Target, a carrier domain-containing protein from Streptosporangiales (possibly a single domain of it): MAQPGSFTLDDLKEVMRACAGVTDSVDLDSDIADITFTDLGYDSLAVLEMAAKLQNHLGVVIPDDVAEQLPTPRALAEYVNVRLAA

Starting binder, a nanobody of 118 residues: EVQLVESGGGLVQPGGSLTLSCAASGFTISPYVMAWYRQAPGKKRELVAGVLVGGGTFYMDSVKGRFTISRDNAKNSVYLQMNSLRAEDTAVYYCAALLEGITYRAYWGQGTLVTVSS

Structure prediction before any mutation:
């Protein structure tokens, strides 16, 4: 079972690089934590793909409305850590 | 010296409302994700709702539309407004503080009991 605080923004960036919707024009190594997924070029299907990868790797439940509730990389990473704390 | 102290629990009838409070001392909540969890007798502790560092909120499906989480960084406190309470909401409610990039430990409160019964 993963521990609280064990999932970092860098871990999330690796998942983001693996998902459809990322473009060469977006530098995921820059400070993107508070830029919305939409502004980074991820549509709702790409965010659902991210959520599925996180669920498969970490065993945490991601809400179906993840794009609405957790619109930035920081928000999603924080949510994952809150779930891992349960 | 670090403490989270929950209050506001009690006995309430189905359909009623309660407001839970969580006051922090010994640290400042502003850089923390704050969340409420609950544990019913004989069940695992489950997440209820959270409020992110930037103020965004999220809710588990079982409470969405009935519960509202908020934080007041100036008062170093977090709140859970619970409306339309049901018997299945009966549990000990815990406040927790989590800091991104910190090791395995969250700060936890001692809990406040909410009983929803006729």
């Amino acid at each position: 079972m993963a521990q609280p605080g064990s999932f970092t923004l860098d871990d999330l960036k690796e998942v983001m690089r693996a998902c459809a919707g990322v473009t060469d024009s977006v530098d995921l190594d820059s400070d993107i934590a508070d830029i919305t997924f939409t502004d980074l070029g991820y549509d709702s299907l790409a965010v659902l793909e991210m959520a599925a990868k996180l669920q498969n790797h970490l065993g945490v439940v991601i809400p179906d409305d993840v794009a609405e509730q957790l619109p930035t990389p920081r928000a999603l990473a924080e949510y994952v850590n809150v779930r891992l704390a349960a | 010296e670090v403490q989270l102290v929950e209050s506001g629990g009690g006995l309430v009838q189905p359909g009623g409302s309660l407001t839970l409070s969580c006051a922090a001392s010994g640290f400042t909540i502003s850089p923390y994700v704050m969340a409420w969890y609950r544990q019913a007798p004989g069940k695992k502790r489950e997440l209820v709702a959270g409020v992110l560092v930037g103020g965004g909120t999220f809710y588990m499906d079982s409470v969405k539309g009935r519960f509202t989480i908020s934080r007041d960084n100036a008062k170093n406190s977090v709140y859970l407004q619970m409306n339309s309470l049901r018997a299945e909401d009966t549990a000990v409610y815990y406040c927790a503080a989590l800091l991104e990039g910190i090791t395995y430990r969250a700060y936890w409160g001692q809990g406040t009991l909410v009983t929803v019964s006729s």

The site centres on a helical stretch of the target from Arg74 to Ala85. In the starting design, binder residues Val33, Tyr37, Leu47, Phe58 and Leu98 gather around target Val82, while target Glu78 and Tyr79 offer a charged group and an aromatic ring nearby. The nanobody uses both its framework and its binding loops, CDR1, CDR2 and CDR3. Numbering runs sequentially along each chain and follows no antibody scheme.

Every structure and every effect on binding described here is computed, not measured. Each variant makes its swaps in the incumbent, the best binder so far, and is compared with it.

## Variant 1: Tyr59Asn

Is the Tyr59Asn variant predicted to hold onto the target as well as before?

Result: Yes, about as well in the model. The CDR2 tyrosine only grazes target Gln69, and the smaller asparagine makes similarly faint contact with target Val66 and Gln69. A salt bridge between binder Glu100 and target Arg74 disappears at no evident cost. The starting design remains the incumbent.

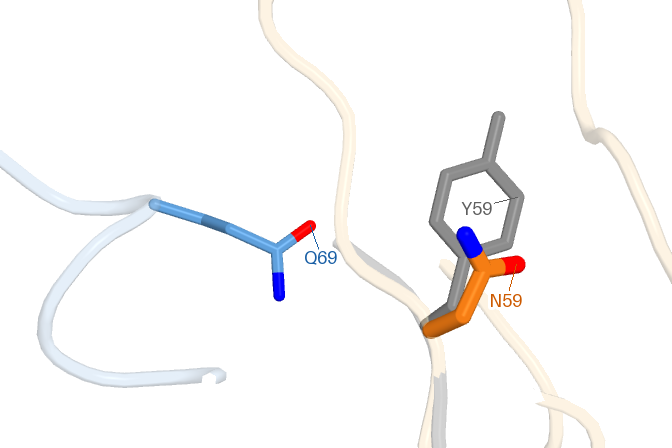
Tyr59Asn beside target Gln69, with the old side chain in gray, the new one in orange and the target in blue. Dashes in these pictures mark polar contacts in a single prediction; the text counts only contacts that most of the models share.

## Variant 2: Ile29Asp

Would the binder be expected to bind better or worse after Ile29Asp?

Result: Worse, by prediction. Ile29, in CDR1, has no lasting contact with the target, and the aspartate variant cannot be placed reliably, so contacts do not explain the loss. A charge in place of a hydrophobic side chain may unsettle the loop itself. The swap is dropped.

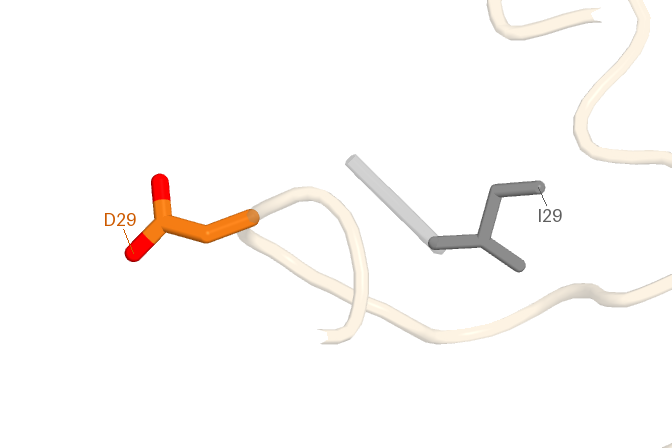
Ile29Asp laid onto the earlier design's pose, with no target residue near enough to draw.

## Variant 3: Tyr104Ile/Arg105His

Does Tyr104Ile/Arg105His tend to improve or spoil predicted binding?

Result: It seems to do neither. In CDR3, Tyr104 brushes target Pro4, and its replacement brushes target Gly5. Binder Arg105 just reaches target Gln3, whereas histidine finds no regular partner. Such marginal contacts probably leave little to lose, and the incumbent stands.

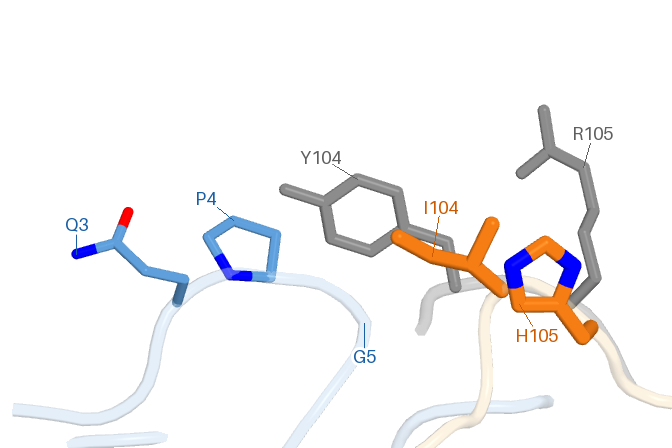
Tyr104Ile/Arg105His with target Gln3, Pro4 and Gly5.

## Variant 4: Val53Ser

Could Val53Ser give the binder a tighter modelled hold on the target?

Result: Yes, a much tighter hold is predicted. Val53, in CDR2, hardly meets target Glu78, but serine hydrogen-bonds to it through both backbone and side chain. A small hydroxyl suits a carboxylate as valine's methyl groups cannot, which likely explains the gain. Binder Ala35 also settles against target Val82. This variant becomes the incumbent.

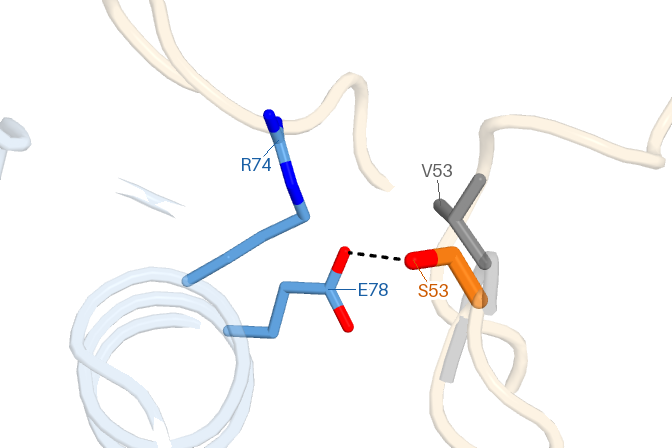
Val53Ser with target Arg74 and Glu78.

## Variant 5: Phe58Met/Ile102Tyr

If Phe58Met/Ile102Tyr were the only difference from the incumbent, would computed binding remain the same?

Result: No, it is predicted to fall sharply. Methionine in CDR2 lies against target Tyr79 and Val82, as phenylalanine does. In CDR3, Ile102 has no consistent partner, and tyrosine merely skims target Thr8. Binder Leu52 gains contact with target Glu78, while binder Leu47 loses target Arg83. The missing ring at 58 is a plausible cause, but this pair cannot separate the swaps. Neither is kept.

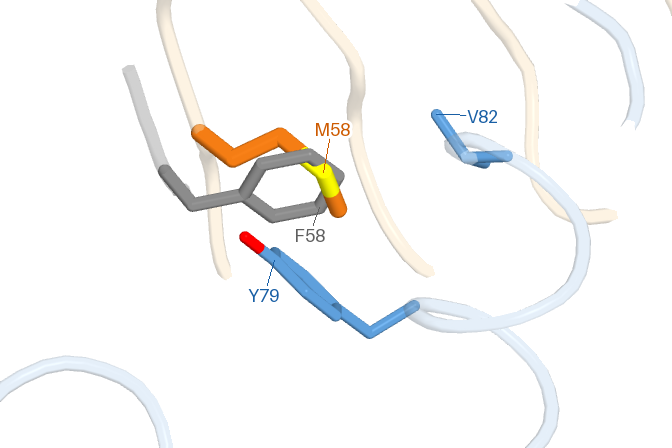
Phe58Met with target Tyr79 and Val82.

## Variant 6: Val33Lys/Leu98Phe

Does the Val33Lys/Leu98Phe variant still hold on as well in the model?

Result: No, its predicted hold is far weaker. In the incumbent, Val33 of CDR1 rests on target Glu78 and Val82, and Leu98 of CDR3 on target Asn81 and Val82. The variant has no dependable bound arrangement. Both replacements are larger and may crowd this patch, although neither can be blamed alone. The incumbent stays.

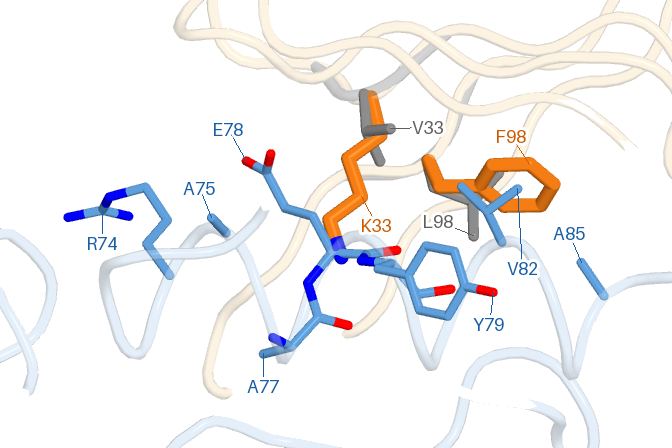
Val33Lys/Leu98Phe laid onto the earlier design's pose, with target residues including Glu78, Tyr79, Val82 and Ala85.

## Variant 7: Phe58Met

Would predicted binding be better or worse after Phe58Met alone?

Result: Much worse in the model, so this swap does harm without Ile102Tyr. Methionine still reaches target Tyr79 and Val82, but binder Ala35 parts from target Val82 and binder Leu47 from target Arg83. A flat, rigid ring may seat this surface better than a flexible chain touching the same residues. Phe58 is retained.

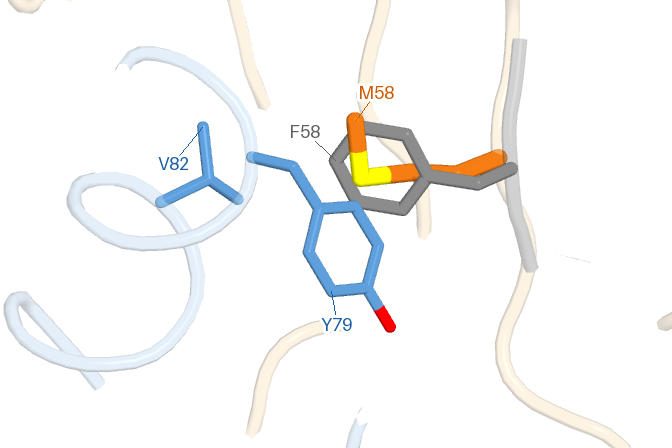
Phe58Met alongside target Tyr79 and Val82.

## Variant 8: Leu98Tyr/Tyr104Phe

Is Leu98Tyr/Tyr104Phe expected to improve or spoil binding?

Result: It is expected to spoil it badly. Binder Leu98 normally fits against target Asn81 and Val82, and binder Tyr104 against target Gly5, but the variant yields no trustworthy placement. As in variant 6, a ring at 98 accompanies the loss. That suggests limited room, though another swap is present each time. Both swaps are discarded.

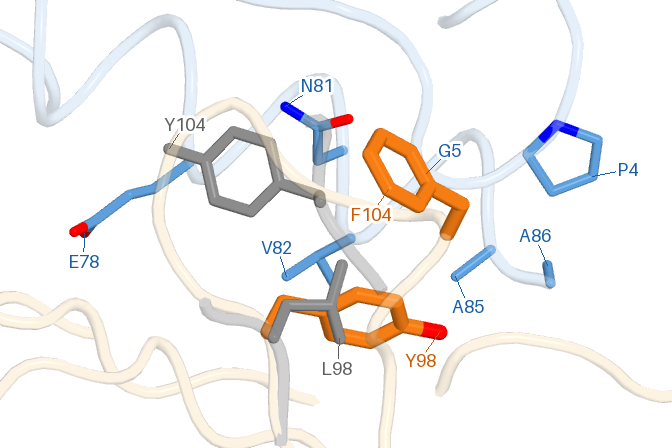
Leu98Tyr/Tyr104Phe laid onto the earlier design's pose, with target residues including Gly5, Asn81, Val82 and Ala85.

## Variant 9: Val33Ile

Could Val33Ile tighten the binder's predicted hold?

Result: No, the modelled hold is far looser. Isoleucine keeps valine's contacts with target Glu78 and Val82. Binder Leu52 gains target Glu78 and binder Phe58 gains target Gln69 and Leu70, yet binder Ala35 loses target Val82. Even an extra methylene may be enough to disturb a close fit against the helix. The incumbent is unchanged.

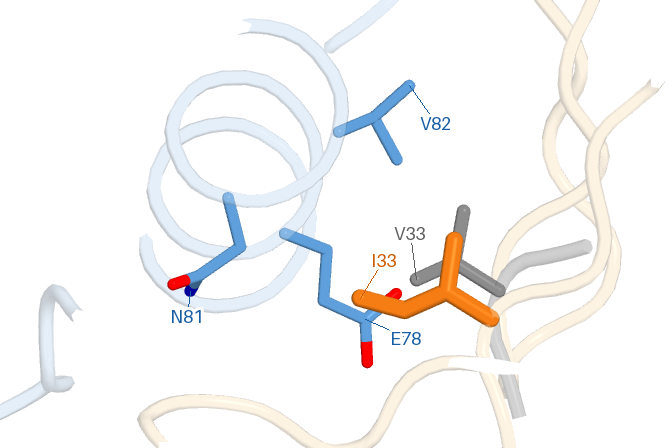
Val33Ile with target Glu78, Asn81 and Val82.

## Variant 10: Ser53Lys

With Ser53Lys as the only change, would modelled binding stay the same?

Result: No, a steep decrease is predicted. Serine's hydrogen bonds to target Glu78 vanish, and the lysine sits near target Arg74, where like charges probably repel. The binder shifts, its Leu52 meeting target Glu78 and its Phe58 meeting target Gln69 and Leu70, while its Ala35 leaves target Val82. A nearby acid evidently does not guarantee a welcome for a base. Ser53 stays.

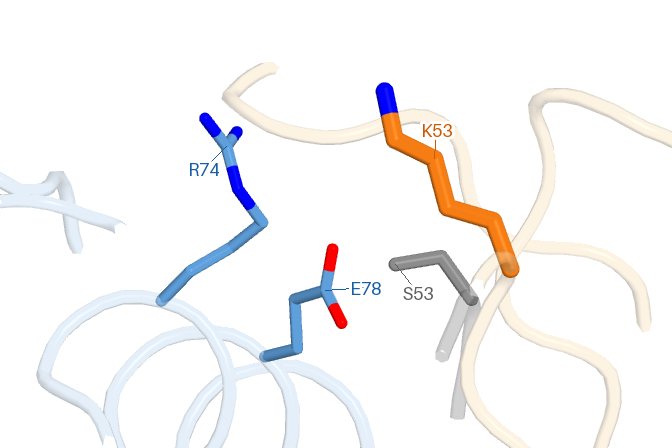
Ser53Lys with target Arg74 and Glu78.

## Variant 11: Val33Ala/Glu100Ser

Is the Val33Ala/Glu100Ser variant computed to hold on as well as before?

Result: Yes, and it is predicted to do even better. Alanine keeps contact with target Glu78 but gives up target Val82. Glu100 in CDR3 has no stable partner in the incumbent, whereas serine nestles against target Ala77 and Glu78 and hydrogen-bonds to target Asn81. Binder Gly101 forms a backbone-to-backbone hydrogen bond with target Leu9, and binder Leu52 reaches target Glu78. Smaller side chains may let the loops approach more closely, though the credit cannot be divided. Both swaps enter the new incumbent.

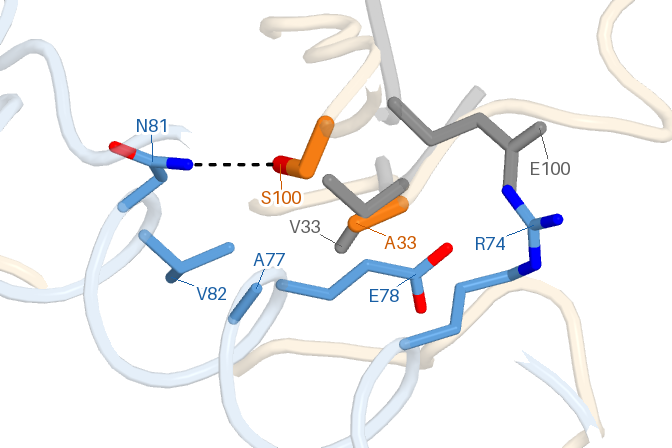
Val33Ala/Glu100Ser with target Arg74, Ala77, Glu78, Asn81 and Val82.

## Variant 12: Phe58Val

Should the modelled binder bind better or worse after Phe58Val?

Result: Far worse, according to the prediction. Phe58 now spans target Val66, Tyr79 and Val82, of which valine reaches only Tyr79. Binder Ala35 loses target Val82, and binder Ser100 loses its contact with target Glu78 and its hydrogen bond to target Asn81. Valine seems too short to stand in for the ring and is not kept.

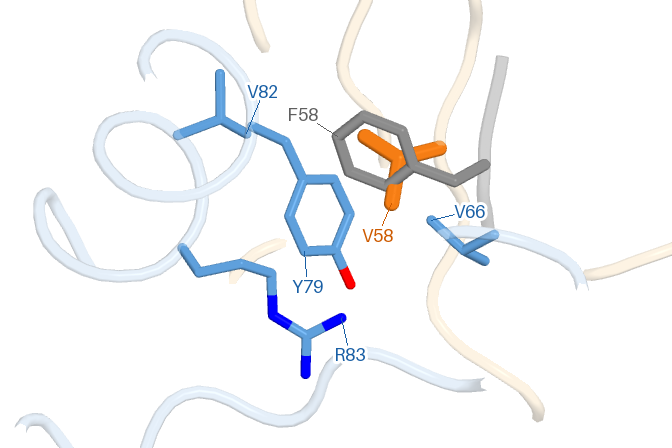
Phe58Val with target Val66, Tyr79, Val82 and Arg83.

## Variant 13: Leu52Gln/Phe58Leu

Does Leu52Gln/Phe58Leu tend to help or harm computed binding?

Result: It harms predicted binding severely. In the incumbent's CDR2, Leu52 covers target Ala75 and Glu78, and Phe58 covers target Val66, Tyr79 and Val82. No convincing complex emerges for the variant. Losing the ring fits the earlier results at 58, but glutamine's share is unknown. The incumbent stands.

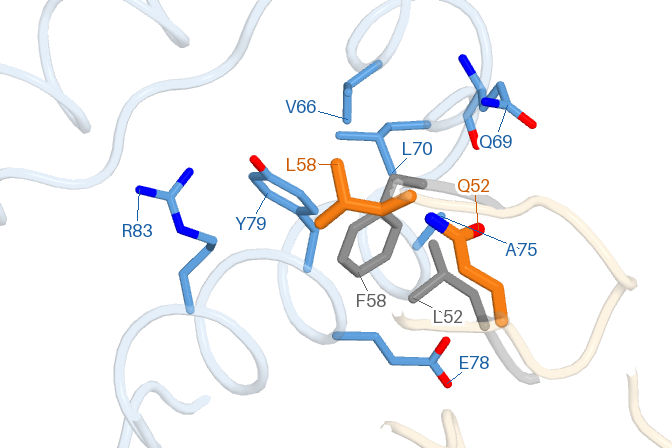
Leu52Gln/Phe58Leu laid onto the earlier design's pose, with target residues including Val66, Ala75, Glu78 and Tyr79.

## Variant 14: Leu52Thr

Could Leu52Thr give a tighter hold in the model?

Result: No, the predicted hold stays similar. Threonine touches target Ala75 and Glu78 just as leucine does. Binder Thr57 gains a hydrogen bond to target Gln69, and binder Phe58 and Met60 reach target Leu70 and Arg83, respectively. Meanwhile, binder Ser100, Gly101 and Tyr104 lose their respective links to target Glu78, Leu9 and Asn81. Gains and losses may cancel, and Leu52 remains.

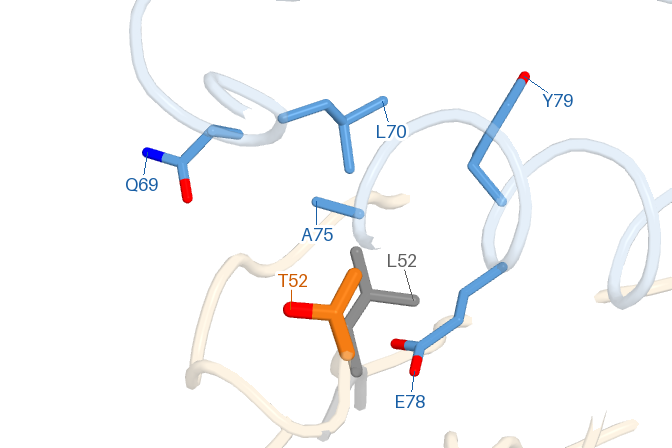
Leu52Thr with target Gln69, Leu70, Ala75, Glu78 and Tyr79.

## Variant 15: Gly101Ile/Ile102Gln

If only Gly101Ile/Ile102Gln set a design apart from the incumbent, would predicted binding remain the same?

Result: Yes, it is expected to stay about level. Isoleucine at 101 preserves the backbone hydrogen bond to target Leu9 and adds packing against target Leu9 and Arg74. Binder position 102 goes from skimming target Thr8 and Leu9 to skimming only Thr8. Binder Leu98 gains target Ala85, and binder Ser100 trades packing on target Glu78 for Asn81. The added contacts bring no clear benefit, and neither CDR3 swap is kept.

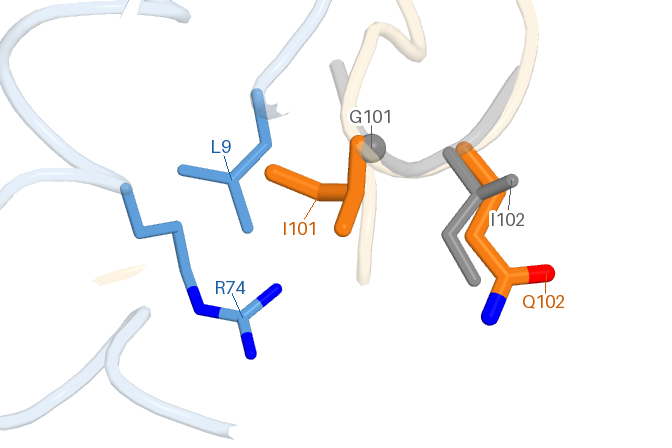
Gly101Ile/Ile102Gln with target Leu9 and Arg74.

## Variant 16: Tyr104Glu

Is the Tyr104Glu variant expected to hold onto the target as well as the incumbent does?

Result: Yes, roughly as well by computation. Tyrosine leans on target Ser6 and Asn81, while glutamate keeps only Ser6. Binder Gly101 loses its hydrogen bond to target Leu9, and binder Trp108 its contact with target Ala85. These contacts appear to contribute little, in keeping with the tolerance at 104 in variant 3. Tyr104 stays.

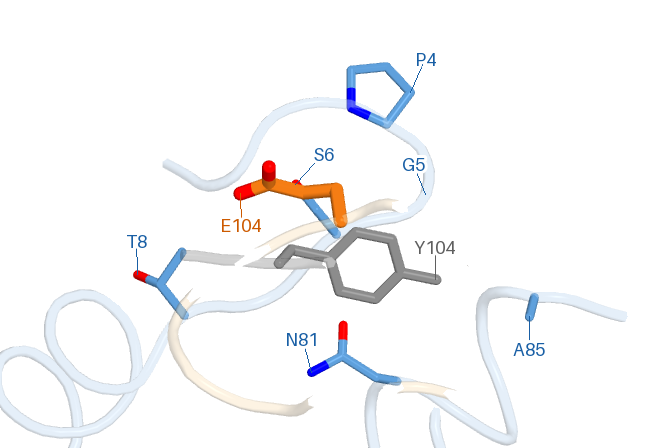
Tyr104Glu with target residues including Gly5, Ser6, Asn81 and Ala85.

## Variant 17: Gly56Ile

Would computed binding be better or worse after Gly56Ile?

Result: Better, the model predicts. Gly56 in CDR2 has no side chain and only grazes target Gln69, whereas isoleucine rests against target Pro71. Covering that nonpolar ring plausibly supplies the gain, even though the salt bridge from binder Lys64 to target Asp65 is lost. This variant becomes the incumbent.

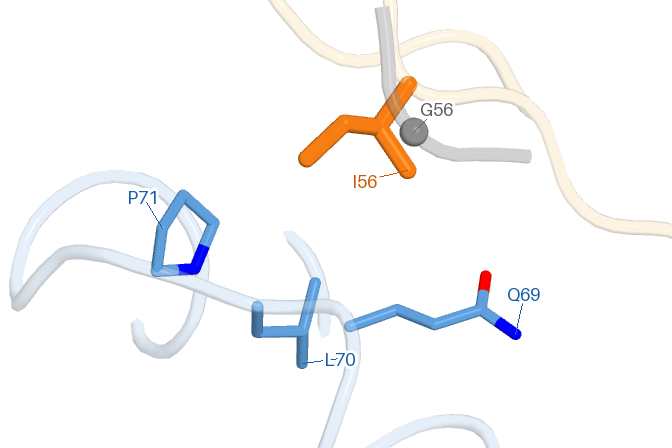
Gly56Ile with target Gln69, Leu70 and Pro71.

## Variant 18: Leu52Phe

Is Leu52Phe predicted to improve or spoil binding?

Result: It is predicted to spoil it greatly. Leucine sits on target Ala75 and Glu78, while phenylalanine leaves Ala75 and contacts target Leu70, Glu78 and Tyr79. The contacts alone do not explain so large a drop. Since the smaller threonine is tolerated, the ring may simply be too bulky. Leu52 is retained.

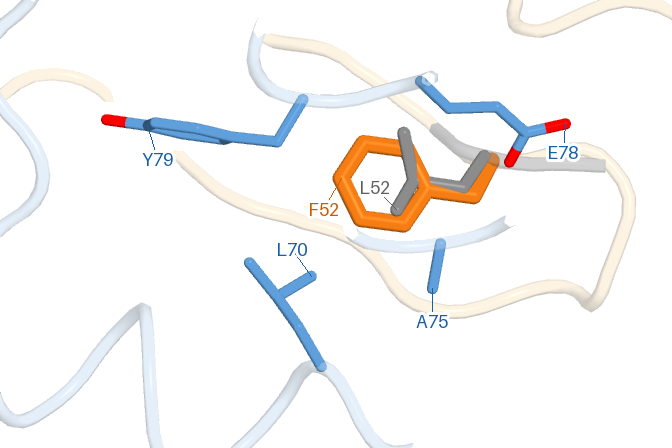
Leu52Phe with target Leu70, Ala75, Glu78 and Tyr79.

## Variant 19: Ala33Asn/Leu98Gln

Could Ala33Asn/Leu98Gln strengthen the modelled hold on the target?

Result: No, a much looser hold is predicted. Asparagine keeps alanine's contact with target Glu78, adds a hydrogen bond to it and reaches target Val82. Glutamine keeps leucine's contacts with target Asn81 and Ala85 but loses Val82. The binder shifts, its Leu47 gaining target Arg83 and its Phe58 gaining target Val66 and Gln69. Binder Ala35 leaves target Val82, and target Ala85 loses both packing from binder Tyr37 and a hydrogen bond from binder Arg45. Polar amides may suit this largely nonpolar patch poorly, though their effects cannot be separated. Neither swap is kept.

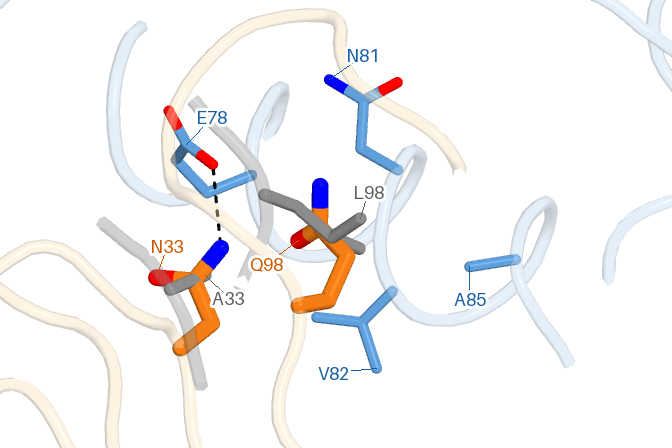
Ala33Asn/Leu98Gln with target Glu78, Asn81, Val82 and Ala85.

## The best design and what the target wants

The best design carries Val33Ala/Val53Ser/Gly56Ile/Glu100Ser. It is predicted to bind far better than the start, and its interface is modelled with confidence.

Its sequence: EVQLVESGGGLVQPGGSLTLSCAASGFTISPYAMAWYRQAPGKKRELVAGVLSGGITFYMDSVKGRFTISRDNAKNSVYLQMNSLRAEDTAVYYCAALLSGITYRAYWGQGTLVTVSS

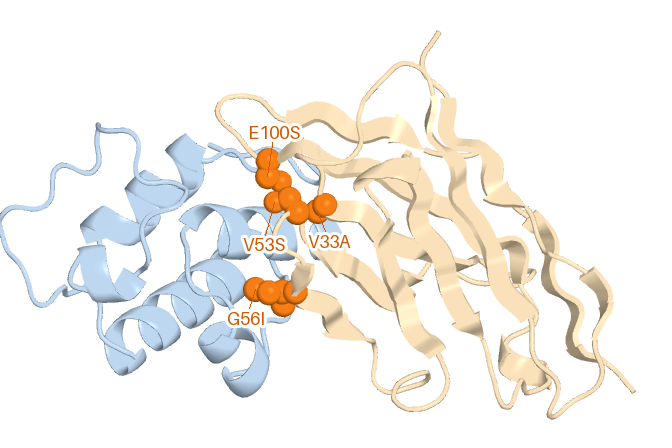
The whole final complex, with the target in pale blue, the binder in pale orange and side chains that differ from the start as orange spheres.

The predictions favor a close, mostly nonpolar fit around target Tyr79, Val82 and Ala85, supplied by binder Ala35, Tyr37, Leu47, Phe58 and Leu98. Phenylalanine at 58 is the clearest preference, since methionine and valine each cost a great deal on their own. Leucine looks safest at 98, although its replacements all come paired with other swaps.

Around target Glu78, the predictions favor compact binder residues: serine at 53 for hydrogen bonding, leucine or threonine at 52, and alanine at 33 together with serine at 100, which bonds to target Asn81. Isoleucine at binder position 56 adds useful cover over target Pro71. Binder positions 59, 101, 102, 104 and 105 can accept some changes with little predicted effect.

In the binder, the predictions argue against extra bulk at 33, aromatic rings at 52 and probably 98, lysine at 53 near target Arg74, and aspartate at 29. They also favor judging a swap by the fit of the whole interface, because several variants gain contacts while their predicted binding falls.